Engineer: The target is the GST C-terminal domain of rat hematopoietic prostaglandin D synthase. The site is mostly helical, with a neighboring loop, and the binder is a nanobody.

Target sequence: TELEQCQVDAVVDTLDDFMSLFPWAEENQDLKERTFNDLLTRQAPHLLKDLDTYLGDKEWFIGNYVTWADFYWDICSTTLLVLKPDLLGIYPRLVSLRNKVQAIPAISAWILKRPQTKL

Starting nanobody: QVQLQESGGGLVQPGSSLRLSCAASGFRHGIPAMHWVRQAPGKGPEWVSIISSKGDIVNYATSVKGRFSISRDNPSKTLYLQMNSLRPEDSAVYYCARYRLIIGDDGIIGQEIAYRGQGTQVTVSS

The two are predicted to dock like this:
């Protein structure tokens, strides 16, 4: 529905706004590390709390089926966990959502087939 | 139709102040996190500052920290860059910009400028 699409867009925009704060292309390594650390320790908990509250006891962020909001959460959180592996330690519902997205047959099959990427 | 228009540049002496403005329109769900970027002749773009969509998170390049201040007024859809203690090395065309995240197989792998305006020239000369 139009309401559900607006809700999907809101979750996606919230995630996108936060991920955009990271200076991915910053050449000054000291500034980059300090900025990443500040975002991960001071700012990410606010985002995660809001997302966890919004998800609540629901299976998916919006409606009764997977949407782009759930996929984008998986993409963003995958990157965040590389940066801070213990980030989701107190958010089991958000972790469960990741697991459900990754278990979708098309996604799961793709993950098993992709070549390993060196850093 | 995202449109960004910078203004407020000029020719000033070292130590002077300028305030740049950026009028933003066309974003579907309000104005997101935004950046100021500058480009001197013969050089690539240099990131200057970022401000979050709510304005509560800001950050600066080391070269301008303590001298420049980014702000926004969401009702008027305008961003600002207050530049104090200007130096000749600050001379550049200044752009307000929105970056796009690049998604790869392993999550986010980079960023690129998605939108910017025509820029406003700042020249600091004795």
């Amino acid at each position: 529905t139009e309401l559900e699409q607006c809700q999907v867009d809101a979750v996606v925009d919230t995630l996108d706004d936060f991920m955009s704060l990271f200076p991915w292309a910053e050449e000054n390594q000291d500034l980059k590390e300090r900025t990443f650390n500040d975002l991960l320790t001071r700012q990410a908990p606010h985002l995660l709390k809001d997302l966890d509250t919004y998800l609540g006891d629901k299976e998916w962020f919006i409606g009764n089926y997977v949407t782009w909001a759930d996929f984008y959460w998986d993409i963003c959180s995958t990157t965040l966990l590389v940066l801070k592996p213990d980030l989701l330690g107190i958010y089991p519902r958000l972790v469960s959502l990741r697991n459900k997205v990754q278990a979708i047959p098309a996604i799961s099959a793709w993950i098993l087939k992709r070549p390993q990427t060196k850093l | 139709q995202v449109q960004l228009q910078e203004s407020g540049g000029g020719l000033v002496q070292p130590g002077s102040s300028l305030r740049l403005s950026c009028a933003a329109s066309g974003f579907r769900h309000g104005i997101p996190a935004m950046h100021w970027v500058r480009q001197a002749p013969g050089k690539g773009p240099e990131w200057v500052s970022i401000i979050s969509s709510k304005g509560d998170i800001v950050n600066y390049a080391t070269s301008v920290k303590g001298r420049f201040s980014i702000s926004r007024d969401n009702p008027s859809k305008t961003l600002y860059l207050q530049m104090n203690s200007l130096r000749p090395e600050d001379s550049a065309v200044y752009y307000c910009a929105r970056y796009r995240l690049i998604i790869g197989d392993d999550g986010i792998i980079g960023q690129e400028i998605a939108y910017r305006g025509q820029g406003t020239q700042v020249t600091v000369s004795s």

Numbering runs sequentially along each chain, with no antibody scheme. Where does the nanobody sit?

Analyst: Its CDR1 lies by the target's Asp9 and Asp17, CDR2 covers Leu21, and CDR3 reaches Asp16, Met19, Trp24 and Ile75. All structures and outcomes here are computed, and none is confirmed by experiment.

Engineer: The first step gives the nanobody aspartate in place of Ile50, isoleucine in place of Ser53, lysine in place of Asp105 and leucine in place of Gly110. What happens?

Analyst: It is a poorer predicted binder, with no reliable placement. Ile50 normally rests against the target's Leu21, and Ser53 hydrogen-bonds to its Asp17. Putting charge on a nonpolar contact and removing a hydroxyl could both hurt.

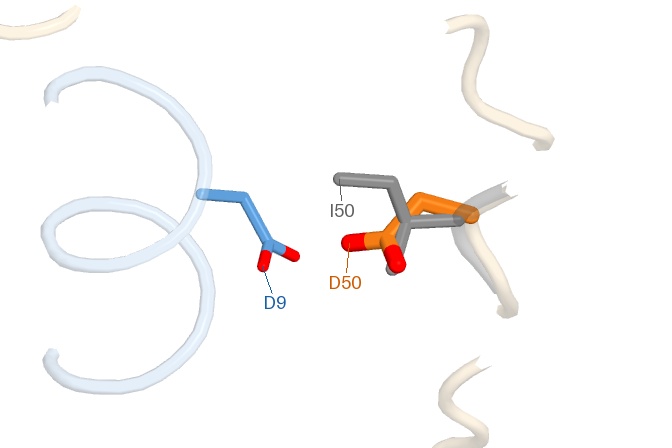
Aspartate (orange) in place of Ile50 (gray), with target Asp9 (blue) and the old binder laid onto the new pose. Only one of the repeated predictions is pictured each time, with dashes for its possible hydrogen bonds; a bond that most other predictions lack is treated as absent in the text.

Engineer: What about tyrosine in place of Ile57, histidine in place of Asn59, tryptophan in place of Ile103 and methionine in place of Asp105?

Analyst: That gives a poorer predicted binder whose position is uncertain. In the current lead, Ile57 touches the target's Leu21 and Gln43, Asn59 bonds to its Thr35, and Ile103 meets its Ile75. Three new rings together may be too bulky.

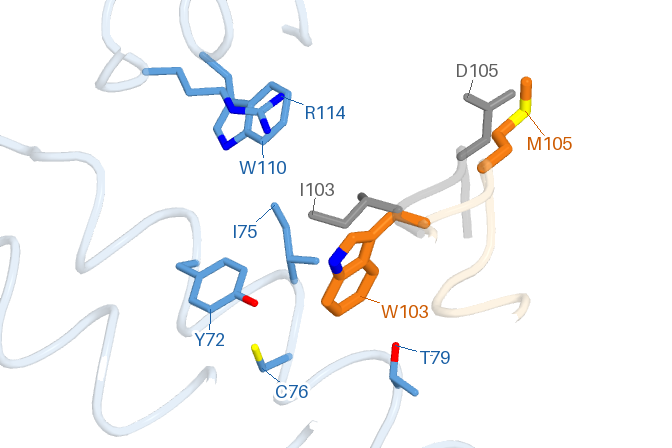
Tryptophan in place of Ile103 and methionine in place of Asp105, with target Tyr72, Ile75 and Trp110.

Engineer: And serine in place of His29, tyrosine in place of both Asp106 and Gln111, and leucine in place of Ile113?

Analyst: The result is a poorer predicted binder, without a dependable pose. Gln111 ordinarily hydrogen-bonds to the backbone of the target's Trp24 and Ala25, and a large, rigid tyrosine may not fit that loop.

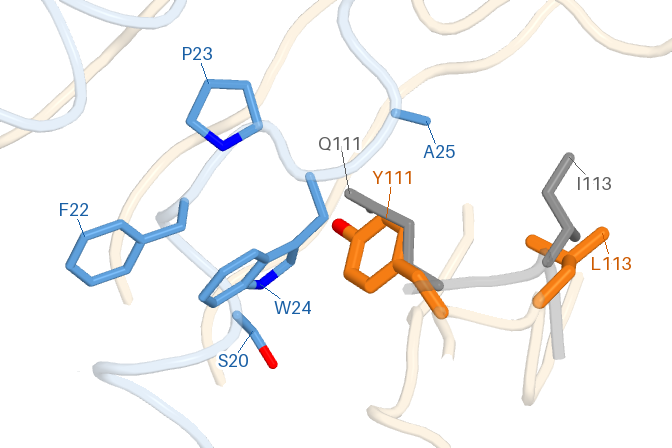
Tyrosine in place of Gln111 and leucine in place of Ile113, with target Pro23, Trp24 and Ala25.

Engineer: How do glutamate in place of Leu101, leucine in place of Gly107 and histidine in place of Ile108 fare?

Analyst: They make a poorer predicted binder that cannot be placed with confidence. Leu101 and Ile108 both cover the target's Met19 and Trp24, a greasy patch that probably disfavors polar replacements.

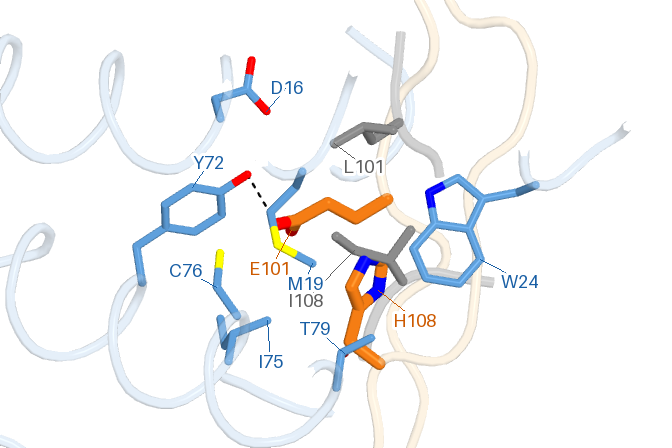
Glutamate in place of Leu101 and histidine in place of Ile108, with target Met19, Trp24 and Thr79.

Engineer: Next come asparagine in place of Ser52, threonine in place of Val58, aspartate in place of Gly104 and glycine in place of Asp106.

Analyst: This is a comparable predicted binder, so the starting design remains the current lead. Asn52 lies against the target's Leu21 as serine does, and Thr58 makes no lasting contact. The binder's Arg28 gains a salt bridge to target Asp9, without evident net benefit.

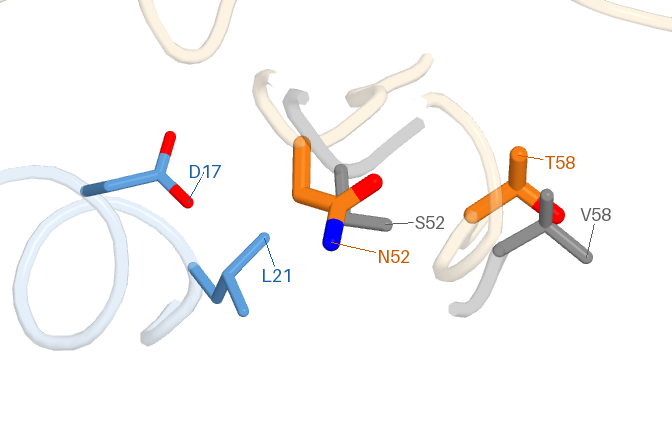
Asparagine in place of Ser52 and threonine in place of Val58, with target Asp17 and Leu21.

Engineer: What of methionine in place of both Ser52 and Gln111?

Analyst: A poorer predicted binder results, with no settled pose. Methionine lacks the amide that lets Gln111 bond to the target's loop backbone, though the longer side chain at 52 might also crowd target Leu21.

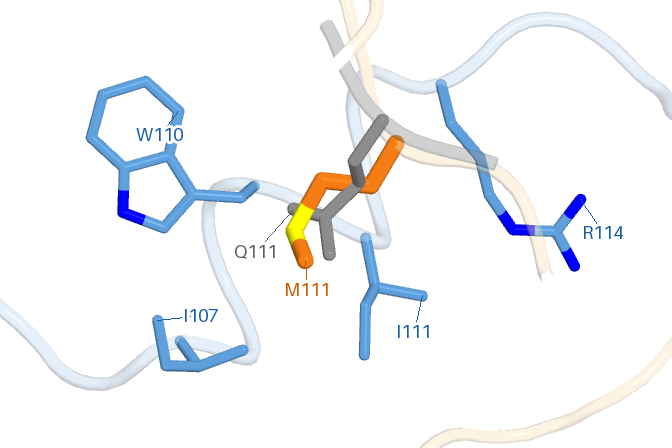
Methionine in place of Gln111, with target Trp110 and Arg114 and the old binder overlaid on the new pose.

Engineer: Suppose it has histidine in place of Ala33, aspartate in place of Ile50 and tryptophan in place of Gly110.

Analyst: Then it is a poorer predicted binder, its placement unclear. Ala33 sits close enough for a backbone hydrogen bond to target Asp17, so a ring may not fit. Aspartate again removes Ile50's nonpolar contact with target Leu21.

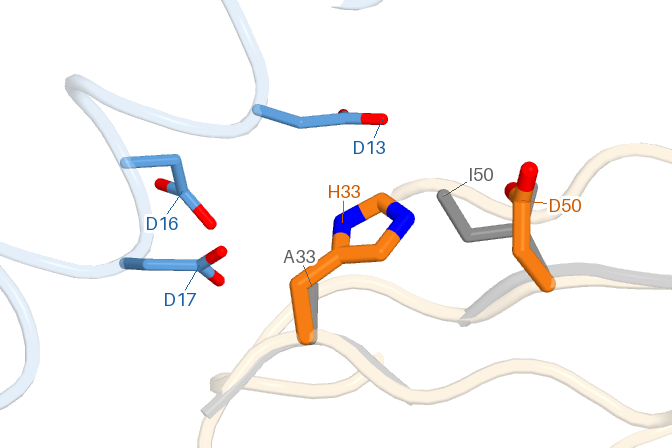
Histidine in place of Ala33 and aspartate in place of Ile50, with target Asp13, Asp16 and Asp17 and the old binder overlaid.

Engineer: And leucine in place of Tyr99 with tyrosine in place of Asp106?

Analyst: The pair yields a poorer predicted binder and no trustworthy pose. Tyr99 has no stable target contact and Asp106 only grazes the target's Thr78 and Thr79, so the contacts don't explain this.

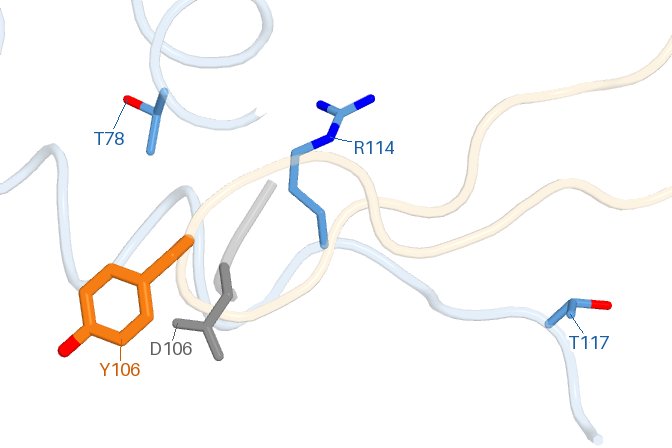
Tyrosine in place of Asp106, with target Thr78, Arg114 and Thr117.

Engineer: What follows from asparagine in place of Pro32, histidine in place of Gly107, valine in place of Ile108 and leucine in place of Gln111?

Analyst: It is a poorer predicted binder, with its position in doubt. Leucine cannot reproduce Gln111's side-chain hydrogen bonds, and valine offers the target's Met19 and Trp24 less surface than isoleucine. Either might contribute.

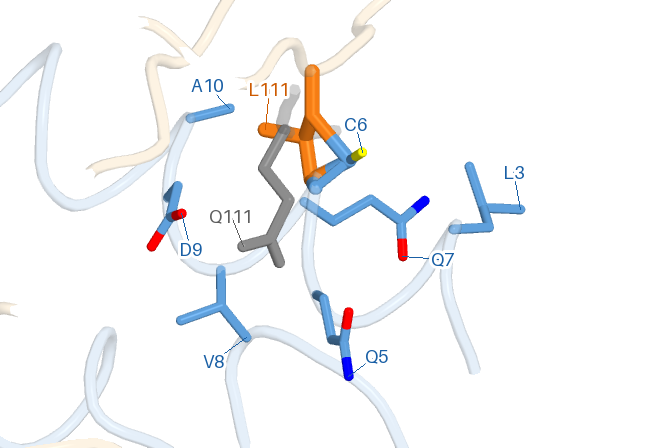
Leucine in place of Gln111, with target Gln5, Cys6 and Asp9 and the old binder overlaid.

Engineer: How about serine in place of Ala33, tyrosine in place of Asn59 and proline in place of Asp105?

Analyst: This is a better predicted binder and becomes the current lead. Ser33 adds a side-chain hydrogen bond to target Asp17. Where Asn59 bonds to the target's Thr35, Tyr59 lies across Thr35, Asp38 and Leu39 and bonds to Asp38, its ring and hydroxyl suiting that mixed surface. Pro105 only skims the target. The pose shifts, drawing Ile108 off target Met19 and Trp24, and no single mutation can take the credit.

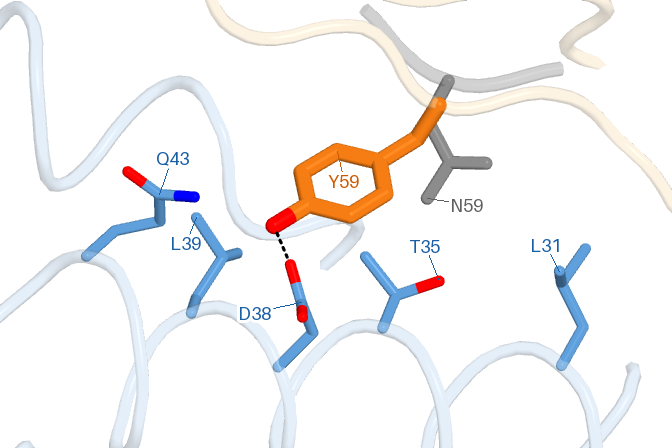
Tyrosine in place of Asn59, with target Thr35, Asp38 and Leu39.

Engineer: The next step has tyrosine in place of Ser53, methionine in place of Tyr59, asparagine in place of Leu101 and threonine in place of Ile108.

Analyst: That makes a poorer predicted binder, lacking a credible pose. Methionine cannot supply Tyr59's hydroxyl to target Asp38, and the two more polar CDR3 side chains probably weaken packing, including Leu101's against target Met19.

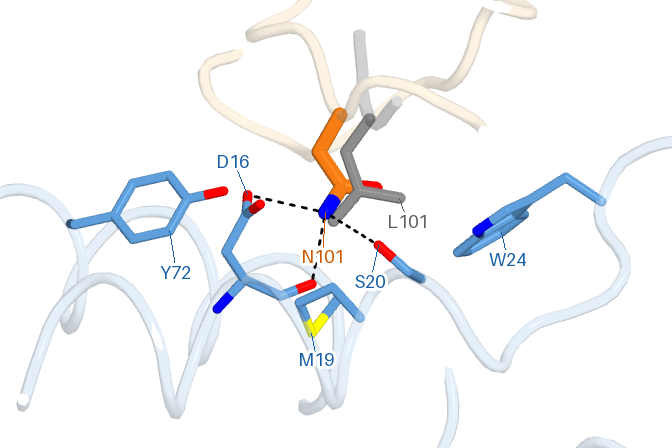
Asparagine in place of Leu101, with target Asp16, Met19 and Trp24.

Engineer: What about alanine in place of Ser33, asparagine in place of Tyr59, aspartate in place of Pro105 and phenylalanine in place of Asp106?

Analyst: Against the current lead, it is a poorer predicted binder. Three mutations restore starting residues, and the side-chain bonds from 33 and 59 to target Asp17 and Asp38 disappear. The pose shifts and Ile108 regains its original contacts, evidently without compensating. Phe106 also loses a bond to target Thr117, so the reversals aren't isolated.

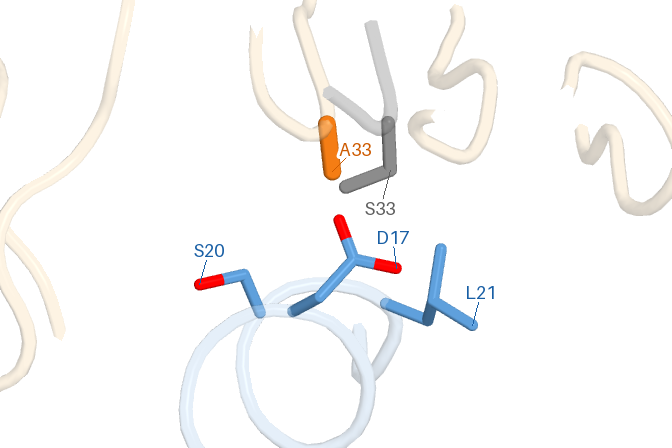
Alanine in place of Ser33, with target Asp17, Ser20 and Leu21.

Engineer: And asparagine in place of Ser53 with phenylalanine in place of Ile103?

Analyst: Together they give a better predicted binder, and both carry forward. Phe103 reaches the target's Tyr72 as well as Ile75, plausibly filling that hydrophobic surface more fully. Asn53 rests against target Asp17 with a backbone hydrogen bond. Ile108 returns to the target's Met19 and Trp24, while the binder's Ile109 leaves Trp24.

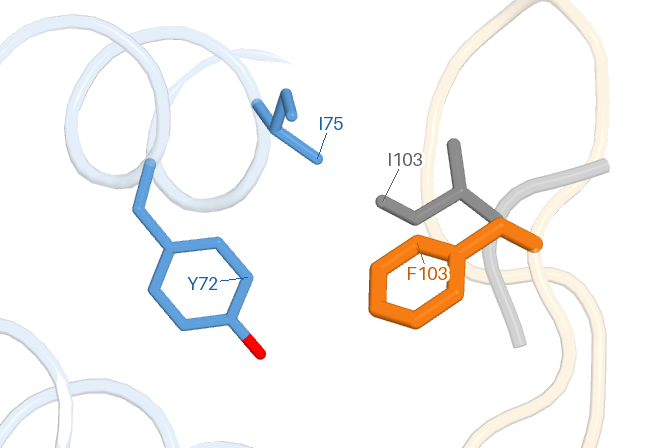
Phenylalanine in place of Ile103, with target Tyr72 and Ile75.

Engineer: What comes of aspartate in place of Ser33, histidine in place of Ile57 and valine in place of Pro105?

Analyst: A far poorer predicted binder, which has no reliable placement. Aspartate at 33 would face target Asp17, and the like charges may repel. Ile57's packing against target Leu21 and Pro105's against target Trp110 are also at risk.

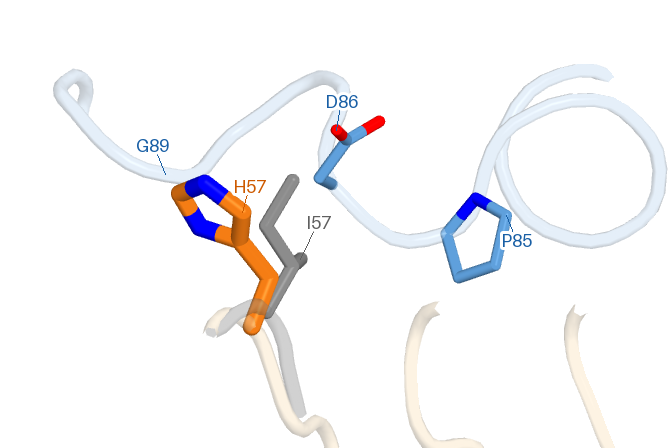
Histidine in place of Ile57, with target Pro85, Asp86 and Gly89 and the old binder overlaid.

Engineer: Then glycine in place of His29 and serine in place of Asn53?

Analyst: It is about as good a predicted binder, and the current lead stays. His29 only brushes the target's Asp9 and Asp13, so glycine gives up little, and Ser53 still bonds to target Asp17. This hints that Phe103 matters more than Asn53 in their shared gain.

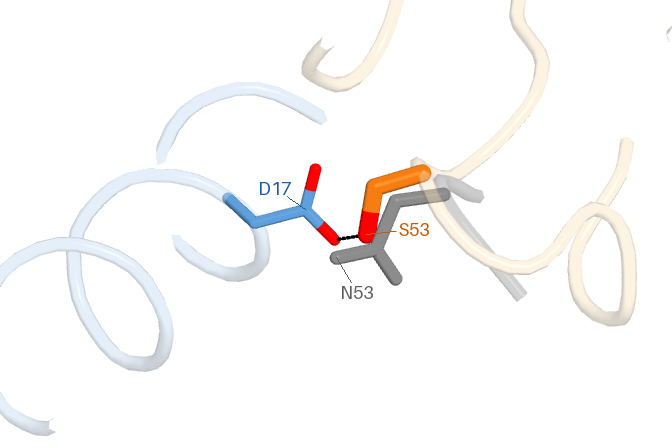
Serine in place of Asn53, with target Asp17.

Engineer: How does it do with tyrosine in place of His29 and methionine in place of Gln111?

Analyst: It becomes a far poorer predicted binder, with no convincing pose. Gln111 now bonds to the backbone of target Phe22, Trp24 and Ala25, which methionine's side chain cannot match. That is the likelier cause, although tyrosine's bulk isn't excluded.

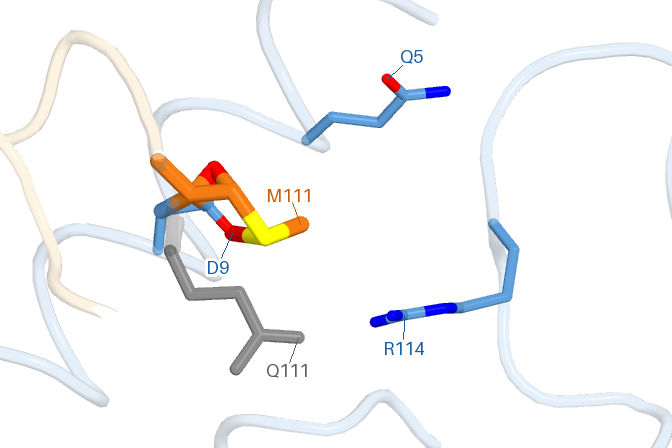
Methionine in place of Gln111, with target Gln5, Asp9 and Arg114 and the old binder overlaid.

Engineer: What about asparagine in place of both Ser52 and Asp106, aspartate in place of Gly107 and histidine in place of Gln111?

Analyst: These produce a better predicted binder, now the current lead. His111 stays against the target's Pro23, Trp24 and Ala25, keeping a bond to Ala25's backbone. Asp107 settles onto target Thr79, which glycine hardly reaches, and Asn52 still meets target Leu21. Asn106 gives up a salt bridge to target Arg114, so the contacts only partly explain the gain.

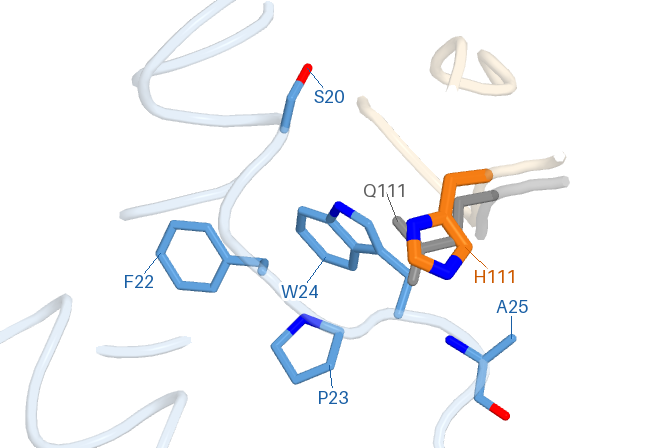
Histidine in place of Gln111, with target Pro23, Trp24 and Ala25.

Engineer: And glutamate in place of Pro32, asparagine in place of Ser33, tyrosine in place of Leu101 and serine in place of Ile108?

Analyst: That design is a far poorer predicted binder, and its pose is unresolved. On the target's Met19 and Trp24, tyrosine may be too large and serine too small and polar. Glutamate could also repel target Asp17, Ser33's hydrogen-bond partner.

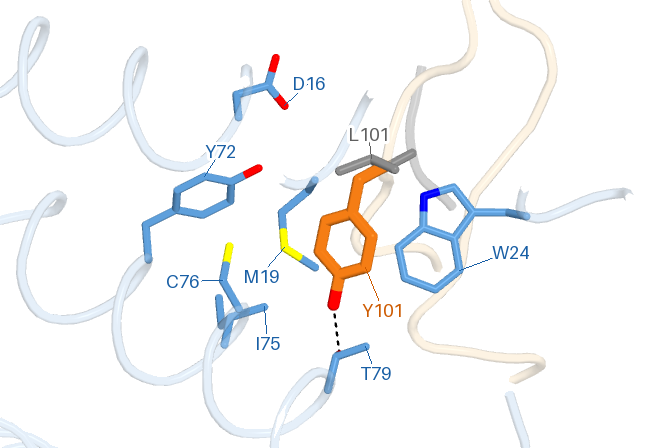
Tyrosine in place of Leu101, with target Met19, Trp24 and Tyr72.

Engineer: Which design is best overall?

Analyst: The one carrying Ser33, Asn52, Asn53, Tyr59, Phe103, Pro105, Asn106, Asp107 and His111. It is a far better predicted binder than the start, with moderate confidence in its modelled interface.

Its sequence: QVQLQESGGGLVQPGSSLRLSCAASGFRHGIPSMHWVRQAPGKGPEWVSIINNKGDIVYYATSVKGRFSISRDNPSKTLYLQMNSLRPEDSAVYYCARYRLIFGPNDIIGHEIAYRGQGTQVTVSS

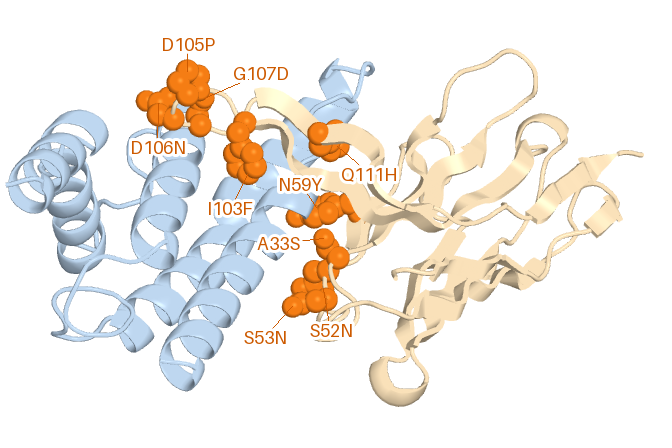
The whole final complex, with the target pale blue, the binder pale orange and side chains that differ from the start as orange spheres.

Engineer: So what does this target want from a binder?

Analyst: The mutations come in groups, so individual preferences are inferences. The predictions favor aliphatic side chains at binder positions 101 and 108 for the target's Met19 and Trp24, and at 50 and 57 for its Leu21. They favor phenylalanine at 103 beside target Tyr72 and Ile75, and tyrosine at 59 reaching target Asp38.

Among polar contacts, they favor serine at 33 and serine or asparagine at 53 for target Asp17, with histidine or glutamine at 111 bonding to the target's loop backbone. The binder's Arg98 pairs with target Asp16, though no step varies it.

They disfavor designs with acidic residues at 32, 33 or 50, polar replacements at 101 or 108, or methionine, leucine or tyrosine at 111.